# Fitting a helical minibinder to a DinB-like protein

A surface rich in aromatic and aliphatic side chains poses a problem of shape: a binder has to cover the nonpolar groups closely while leaving the polar ones with partners or access to water. The target here, a bacterial DinB-like domain-containing protein, presented such a site, with phenylalanines and leucines among threonines and charged residues.

Target sequence: MSNETTSAFLSAFVELFDEAYSGPSDSKYTFFTDNAPNSAILGTLDTLSAEQASRLQSSEQSIASHAEHLRWSLELAQAYFRGEQPKADWEESWRVTSVTDEEWKALRDNLRREYKEVRDAIGAVTDWSNPFFLKGTLALLPHAAYHLGAIRQMVKSI

Starting minibinder, 85 residues: SNMEGMSPEEKRRKLKALLAAIRDRFKEAERNGDDDEMDRARYEFAVVFADVGLFLYENADGSVDDEDLEELAQRALDLFNFMRQ

Predicted structure:
Amino acid sequence: MSNETTSAFLSAFVELFDEAYSGPSDSKYTFFTDNAPNSAILGTLDTLSAEQASRLQSSEQSIASHAEHLRWSLELAQAYFRGEQPKADWEESWRVTSVTDEEWKALRDNLRREYKEVRDAIGAVTDWSNPFFLKGTLALLPHAAYHLGAIRQMVKSI
Amino acid sequence: SNMEGMSPEEKRRKLKALLAAIRDRFKEAERNGDDDEMDRARYEFAVVFADVGLFLYENADGSVDDEDLEELAQRALDLFNFMRQ
């Protein structure tokens, strides 16, 4: 496979990952968001108060639950990028349901920082030969897209 | 996974078929003005795009002809660019 095609594929992955979290680089070309500035994960969360983010609605999870689950998954990914072998106890990712104003700000700030760290780590990798590492990295995209969809749907019910 | 145990050529054929199906699903949703179905097709694409990426890296050792790898990658990229709206 050509270097040109490989580069284009990695660029597309990063572009989609960035759209899911931060929004599109060009409002004409979107997969998960519309042209609204607050339609990606981070922008959507920034529009919500801690009280709104803590509402359970018709489920066991709040919007804050989804935000922490996403943050937790990025922290797990960062451990893999550091060459660690973390134990992935996914039940722990769902322990947040309610947040104070301070906790909500910290969660959003941490999610933004950890997304950027993972994005930068993906861009820095020169050896994708480990298939578990590669699969885990590529799974970050559909995972982000799923939770963006869930969060946007929950926002409609606020 | 349903794709574990498949030969590389069987996986390639399945991934090509999935991309074609997503394209058809998205086109039909677009014709119907069905924004929710368009979003479901985009989500399905993100999953399949990850699987294509894995296939390309797993078979970069010559297990699959470079021309066939190039074709699959180009089909995924063409669909990505088609769905960017």
């Amino acid at each position: 496979m050509s270097n040109e095609t490989t580069s284009a594929f990695l660029s597309a992955f990063v572009e989609l990952f960035d759209e899911a979290y931060s929004g599109p680089s060009d409002s004409k070309y979107t997969f998960f968001t519309d042209n609204a500035p607050n339609s990606a994960i981070l922008g959507t969360l920034d529009t919500l108060s801690a009280e709104q983010a803590s509402r359970l609605q018709s489920s066991e999870q709040s919007i804050a639950s989804h935000a922490e689950h996403l943050r937790w998954s990025l922290e797990l990914a960062q451990a893999y990028f550091r060459g660690e072998q973390p134990k992935a106890d996914w039940e722990e990712s769902w322990r947040v349901t309610s947040v104070t104003d301070e906790e909500w700000k910290a969660l959003r700030d941490n999610l933004r920082r950890e997304y950027k760290e993972v994005r930068d780590a993906i861009g820095a990798v020169t050896d994708w030969s480990n298939p578990f590492f590669l699969k885990g990295t590529l799974a970050l995209l559909p995972h982000a897209a799923y939770h963006l969809g869930a969060i946007r749907q929950m926002v409609k019910s606020i | 996974s349903n794709m574990e145990g498949m030969s590389p050529e069987e996986k390639r054929r399945k991934l090509k078929a999935l991309l074609a199906a997503i394209r058809d699903r998205f086109k039909e949703a677009e014709r119907n003005g069905d924004d929710d179905e368009m979003d479901r097709a985009r989500y399905e694409f993100a999953v399949v795009f990850a699987d294509v990426g894995l296939f390309l890296y797993e078979n970069a050792d010559g297990s699959v002809d470079d021309e066939d790898l190039e074709e699959l990658a180009q089909r995924a990229l063409d669909l990505f660019n088609f769905m960017r709206q």

The binder's second and third helices lay against target helices carrying Phe9, Leu16, Leu134 and Pro142, and its tail met the target loop around Phe31. All structures were predicted, and each effect on binding was a computed judgment of the modelled interface, not a measurement.

A script chose the replacements. Each mutant was built from and compared with the template, meaning the best design up to that point.

## Around the target's first helix

The mutant p.Tyr57Ile was predicted to be tolerated, ranking about level with the starting design, which remained the template. Binder Tyr57, in helix 2, had rested against target Trp128 and Leu134. Isoleucine kept Leu134 and exchanged Trp128 for target Pro131, while binder Leu54 gained target Leu138. One set of nonpolar contacts apparently stood in for another.

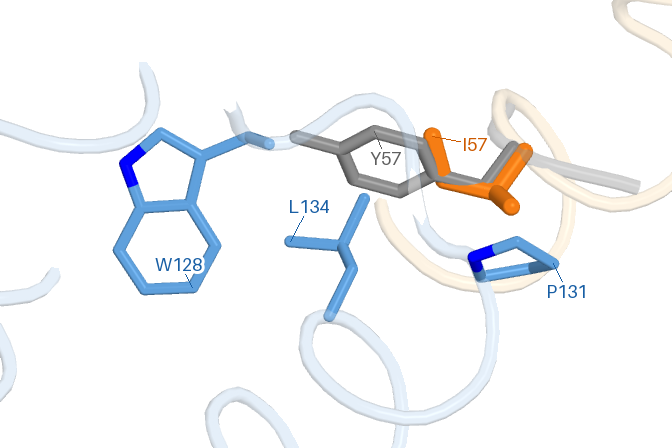
The p.Tyr57Ile site with target Trp128, Pro131 and Leu134, the old binder laid onto the new pose (old side chain gray, new one orange, target residues blue). Here and below, any dashes link polar atoms that lie close in one sampled model; the description keeps to bonds found in a majority of the models.

With p.Ala73Leu, predicted affinity rose sharply, and this mutant became the template. Binder Ala73, in helix 3, had only grazed target Met1 and Thr5, whereas leucine nestled against target Thr5, Ala8 and Phe9. The longer side chain probably filled space that a methyl group had left open.

Nearby, binder Leu56 gained target Thr5, and binder Tyr57 gained target Thr6 and Phe9. The improvement came despite binder Val52 leaving Phe9 and binder Glu70 losing its hydrogen bonds to target Ser2.

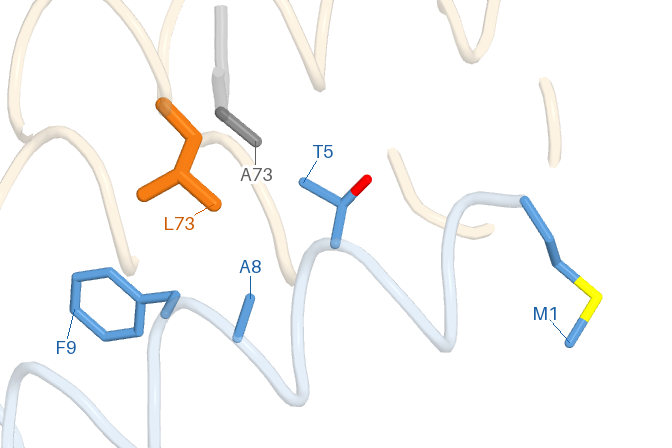
The p.Ala73Leu replacement beside target Met1, Thr5, Ala8 and Phe9.

## The face of binder helix 2 and its surroundings

The combination p.Ala50Arg + p.Leu56Phe + p.Gln85Leu ranked far worse. In binder helix 2, Arg50 kept alanine's contacts with target Leu138 and Pro142 and added Ala139, but binder Phe56 traded target Thr5 and Phe9 for Met1. At the binder's tip, Leu85 leaned on target Tyr29, giving up hydrogen bonds to the backbone of target Thr30 and Thr33. Binder Tyr43 also lost target Pro142 and Tyr146. Any of these scattered losses could have contributed.

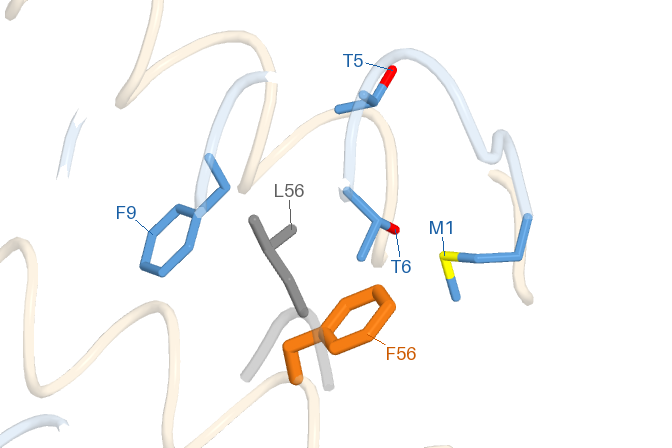
A view of p.Leu56Phe with target Met1, Thr5, Thr6 and Phe9.

Predicted affinity fell steeply for p.Arg42Ile + p.Phe49Leu + p.Glu70Ile. In the template, binder Arg42 lay against target Phe31 and hydrogen-bonded to its backbone, binder Phe49 sat among target Phe9, Ala12, Phe13 and Leu16, and binder Glu70 met target Thr5. The mutant could not be placed reliably, so its contacts were unknown. Losing the arginine's hydrogen bond or the aromatic ring's broad surface was a plausible cause.

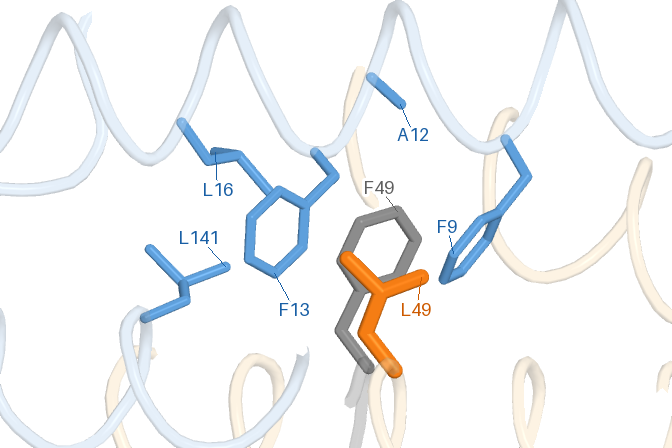
The p.Phe49Leu site with target Phe9, Ala12, Phe13, Leu16 and Leu141.

The pair p.Tyr43Phe + p.Ala50Leu was computed to be highly unfavorable. Binder Tyr43 had covered target Pro142, Ala145 and Tyr146, yet phenylalanine held no consistent contact. Binder Leu50 merely brushed Pro142, where alanine had fitted against both that residue and target Leu138. The bulkier leucine may have pushed helix 2 away, although the missing tyrosine hydroxyl could also have mattered.

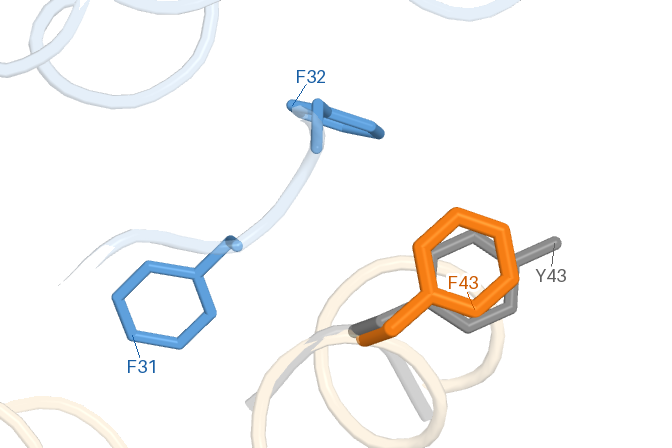
The p.Tyr43Phe replacement with target Phe31 and Phe32, the old binder laid onto the new pose.

For p.Phe45Tyr + p.Ala50Asp + p.Asp66Lys, predicted affinity was essentially unchanged, and the template was retained. Binder Tyr45 met target Phe31 as phenylalanine had. Binder Asp50 preserved the contacts with target Leu138 and Pro142 and added a hydrogen bond to the backbone of Ala139. In helix 3, binder Asp66 had touched target Met1 and Ser2 and bonded to the latter's backbone, whereas lysine only skimmed target Glu4. Gains and losses may have cancelled, and position 50 evidently had room for a short polar side chain in this setting.

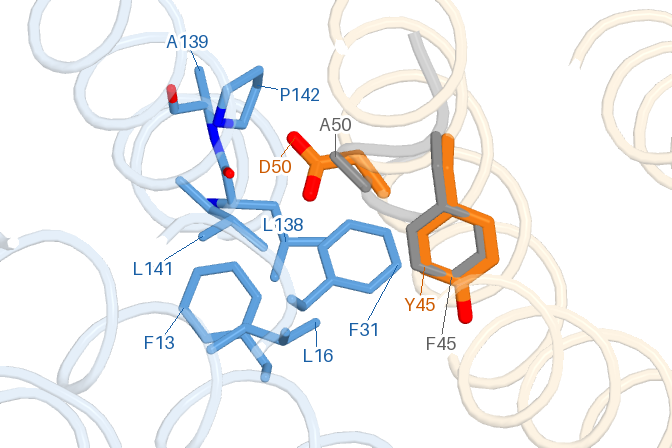
The p.Ala50Asp and p.Phe45Tyr sites with target residues including Phe31, Leu138, Ala139 and Pro142.

The mutant p.Phe49Ile + p.Ala60Tyr + p.Leu69Phe was predicted to be severely damaging. It removed binder Phe49 from the nonpolar cluster around target Phe9 and Phe13. It also enlarged binder Ala60, a loop residue whose backbone had bonded to target Ser2, and binder Leu69, which had lightly touched target Ser2 and Thr5. No dependable complex emerged, so a poorly filled cluster could not be distinguished from crowding by the new rings.

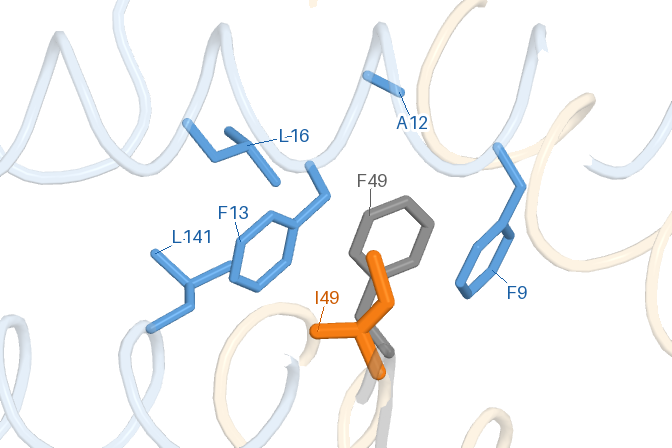
A view of p.Phe49Ile with target Phe9, Ala12, Phe13, Leu16 and Leu141.

## Binder helix 3 and the edges of the site

The single replacement p.Leu73Ile ranked far worse than the template. Isoleucine still reached target Thr5 and Phe9 but no longer Ala8. Binder Leu56 and Tyr57 lost their respective contacts with Thr5 and Phe9, and new links from binder Asp66 to target Met1 and binder Phe80 to target Ala12 did not compensate. Leucine and isoleucine are isomers, so shape was the likely cause: branching next to the backbone seemed to suit this space poorly.

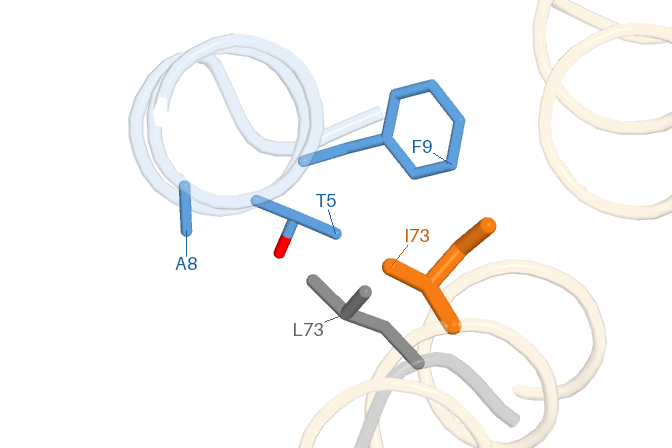
The p.Leu73Ile replacement beside target Thr5, Ala8 and Phe9.

A large decrease in predicted affinity followed p.Arg42Tyr + p.Glu70Phe + p.Arg84Trp. Binder Arg42, Glu70 and the tail residue Arg84 had contacted target Phe31, Thr5 and Tyr29, respectively. Rigid aromatic rings may have fitted badly where flexible, charged side chains had been, but the mutant's position on the target was too uncertain to tell.

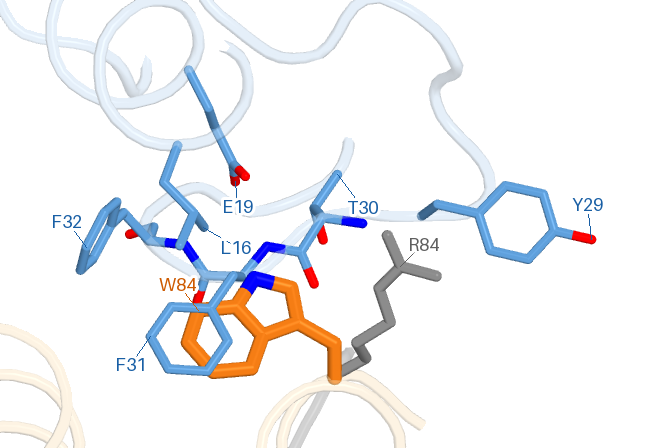
The p.Arg84Trp site with target Glu19, Tyr29, Thr30 and Phe31, the mutant laid onto the template's pose.

The pair p.Tyr57Ile + p.Glu58Thr was predicted to be advantageous and became the template. Near the end of helix 2, binder Ile57 kept target Thr6, Trp128 and Leu134, but lost tyrosine's contact with target Phe9 and its hydrogen bond to the Thr6 backbone. Binder Thr58 just reached Leu134, whereas glutamate had lacked a stable partner. At target Phe31, a hydrogen bond from binder Arg42 and a contact from binder Met83 disappeared.

These contacts did not explain the gain. Ile57 alone had been neutral, but that was before Leu73 was present, so neither replacement could take sole credit.

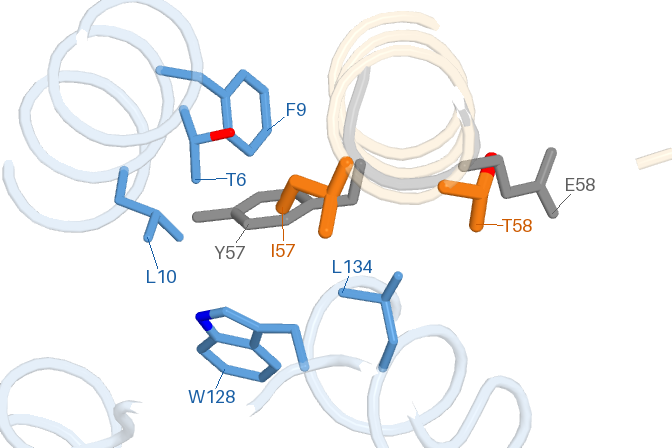
A view of p.Tyr57Ile + p.Glu58Thr with target Thr6, Phe9, Leu10, Trp128 and Leu134.

Against this template, p.Phe49Leu + p.Leu77Arg + p.Arg84Gln was computed to be very unfavorable. Binder Leu49 retained target Phe9 but lost Ala12, Phe13 and Leu16. Binder Gln84 stayed against target Tyr29, without arginine's hydrogen bond to that backbone or its salt bridge to target Glu15. Binder position 77 was marginal before and after, shifting from target Ala12 to Ala8. Reduced coverage of the nonpolar cluster and the lost charge pair were both credible explanations.

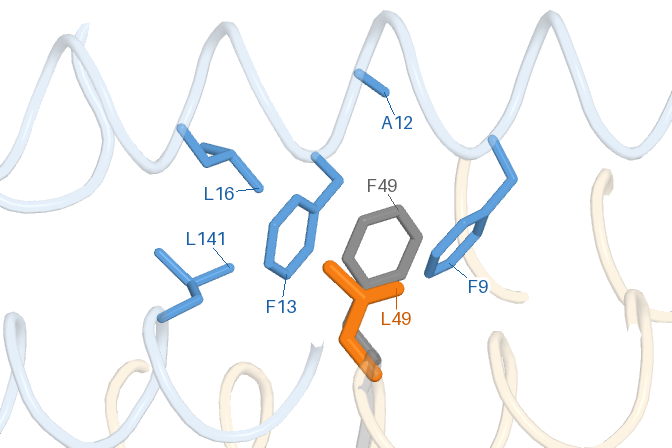
The p.Phe49Leu replacement with target Phe9, Ala12, Phe13, Leu16 and Leu141.

## The target loop around Phe31

Shortening the binder's last side chain with p.Gln85Asn was predicted to be tolerated, with no clear gain, and the template stayed as it was. Asparagine kept the hydrogen bonds to the backbone of target Thr30 and Thr33, and swapped one to the target Phe31 backbone for another to Thr30. Binder Met83 regained Phe31. Either amide seemed able to satisfy this loop.

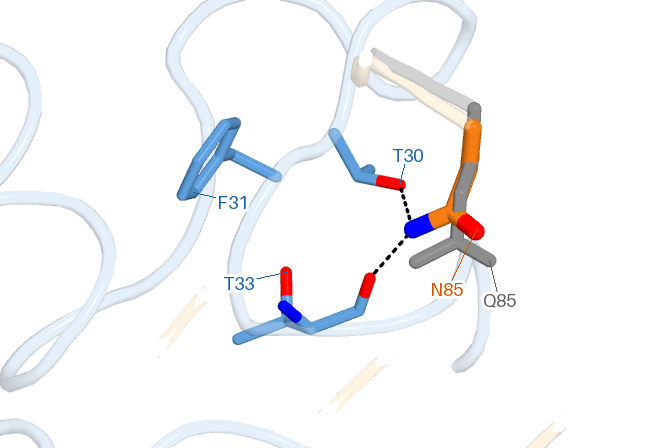
The p.Gln85Asn site beside target Thr30, Phe31 and Thr33.

Predicted affinity decreased greatly with p.Arg42Gln + p.Gly53Ser + p.Glu70Met. Binder Arg42 had rested on target Phe31, while binder Gly53 had faintly touched target Phe9 and Leu138, and binder Glu70 had grazed target Met1 and Thr5. The mutant gave no trustworthy arrangement to inspect. Even serine can crowd a place where glycine lets helices approach closely, but that remained a guess.

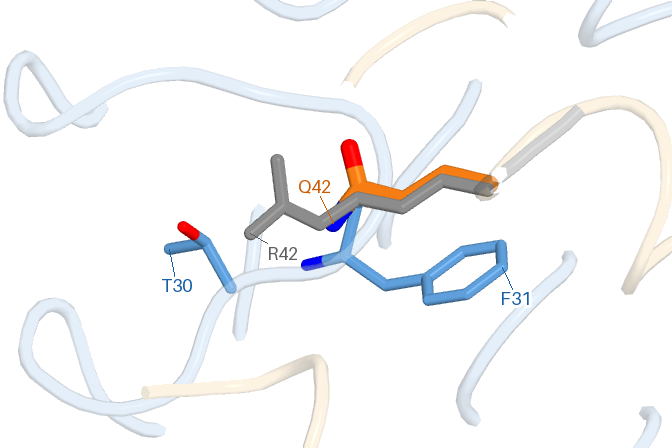
A view of p.Arg42Gln with target Thr30 and Phe31.

On its own, p.Arg42Trp ranked far worse. The template's arginine lay along target Phe31, whereas with tryptophan the binder could no longer be positioned with confidence. Here the damage could be assigned to binder position 42. Arginine's slim, flexible chain and hydrogen-bonding tip probably suited the loop better than a bulky indole.

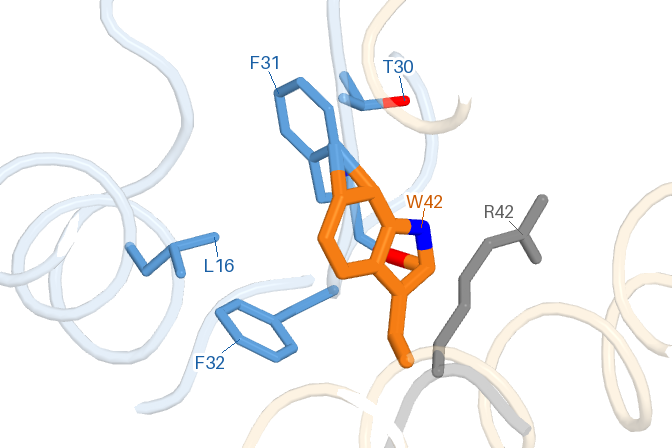
The p.Arg42Trp replacement with target Leu16, Thr30, Phe31 and Phe32.

The mutant p.Leu56Met + p.Phe80Met + p.Arg84Phe was predicted to be strongly damaging. Binder Leu56 had contacted target Thr5 and Phe9, binder Phe80 had bridged target Leu16 and Phe31, and binder Arg84 had engaged target Glu15 and Tyr29. Phenylalanine could not reproduce the salt bridge to Glu15, which offered one possible reason, but the modelled complex was too doubtful to yield new contacts.

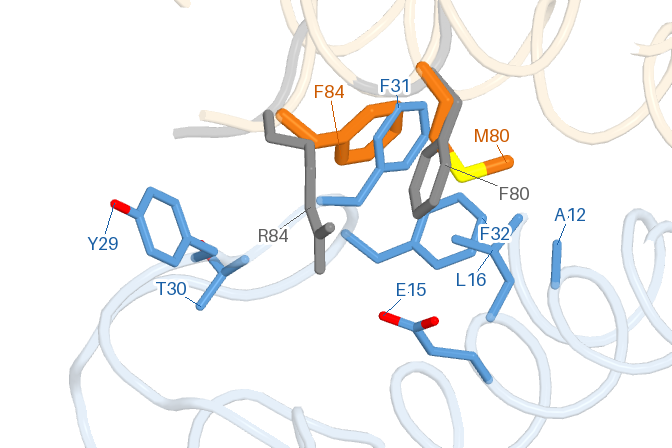
The p.Arg84Phe and p.Phe80Met sites with target Glu15, Leu16, Tyr29 and Phe31, the mutant laid onto the template's pose.

Predicted affinity increased with p.Leu56Ile + p.Phe80Arg + p.Gln85Asn, which became the template. In helix 3, binder Arg80 kept phenylalanine's contacts with target Leu16 and Phe31 and added a salt bridge to target Glu15. Arginine can serve such a boundary because it has a hydrocarbon stem and a charged end.

Binder Asn85 bonded to target Thr30 and Thr33 and settled against Phe31 and Thr33, while binder Ile56 kept target Thr5 but lost Phe9. Since Asn85 alone had been neutral, the salt bridge was an attractive explanation, though no mutant isolated it.

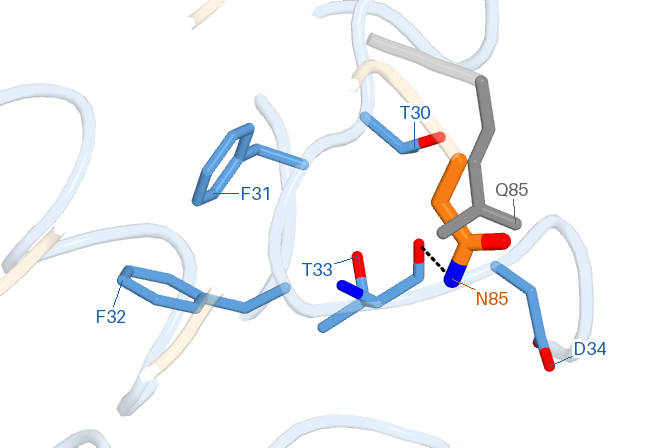
A view of p.Gln85Asn with target Thr30, Phe31, Phe32, Thr33 and Asp34.

## The nonpolar center and the polar rim

The replacement p.Phe49Gln was computed to be highly unfavorable. Binder Phe49 had spanned target Phe9, Ala12, Phe13 and Leu16, and with glutamine no reliable binding mode was found. A polar amide would probably give up water there and receive little in return. The result agreed with the poor ranking of the combined mutants carrying leucine or isoleucine at this position.

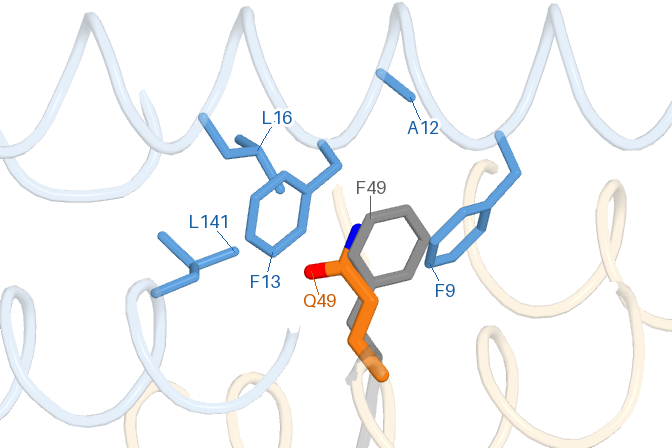
The p.Phe49Gln site with target Phe9, Ala12, Phe13, Leu16 and Leu141.

The pair p.Asp36Glu + p.Leu69Ser ranked about the same as the template and was not carried forward. Early in helix 2, binder Glu36 kept aspartate's hydrogen bond to target Gln153 but lost the salt bridge to target Lys156. Binder Ser69, like leucine, scarcely reached target Thr5. A peripheral charge pair competes with water, which may explain why this one seemed dispensable.

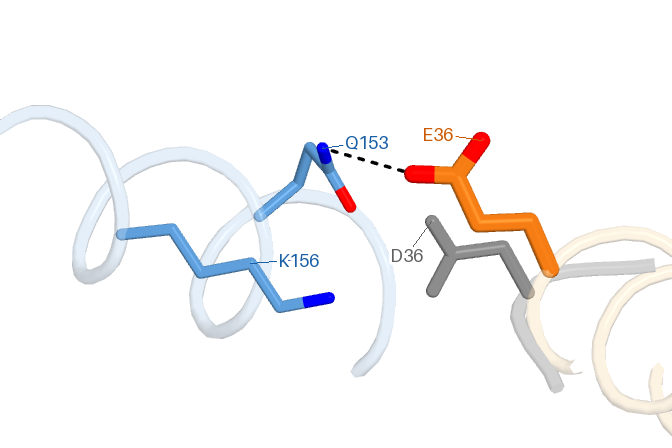
The p.Asp36Glu replacement beside target Gln153 and Lys156.

## The whole interface

The best design carried p.Leu56Ile + p.Tyr57Ile + p.Glu58Thr + p.Ala73Leu + p.Phe80Arg + p.Gln85Asn. It ranked far better than the starting design, and its interface was predicted with confidence.

Final sequence: SNMEGMSPEEKRRKLKALLAAIRDRFKEAERNGDDDEMDRARYEFAVVFADVGLFIITNADGSVDDEDLEELLQRALDLRNFMRN

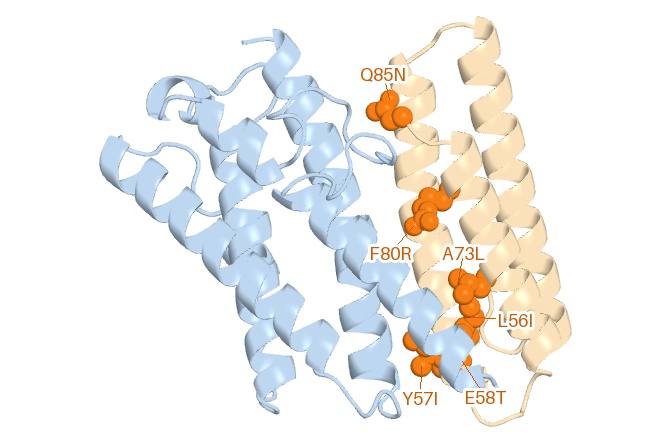
The whole final complex, with the target pale blue, the binder pale orange and side chains that differ from the start as orange spheres.

The predictions favored a precisely shaped nonpolar center, with binder Phe49 among target Phe9, Ala12, Phe13 and Leu16, and binder Leu73 against target Thr5, Ala8 and Phe9. Beside target Phe31, they favored keeping binder Arg42. Single replacements supported each of these choices.

With less certainty, they favored binder Tyr43, a short side chain at binder position 50, and binder Ile57 with Thr58 near target Leu134. They also favored an arginine within reach of target Glu15, supplied by binder position 80 or 84, and an amide at binder position 85 to bond with the target loop.

The clearest choices to avoid in the binder, by these predictions, were alanine or isoleucine at 73, tryptophan at 42 and loss of the aromatic ring at 49. Every mutant that put an aromatic ring in place of a charged interface residue ranked far worse, so the predictions favored close fit at the center with flexible, polar side chains kept around it.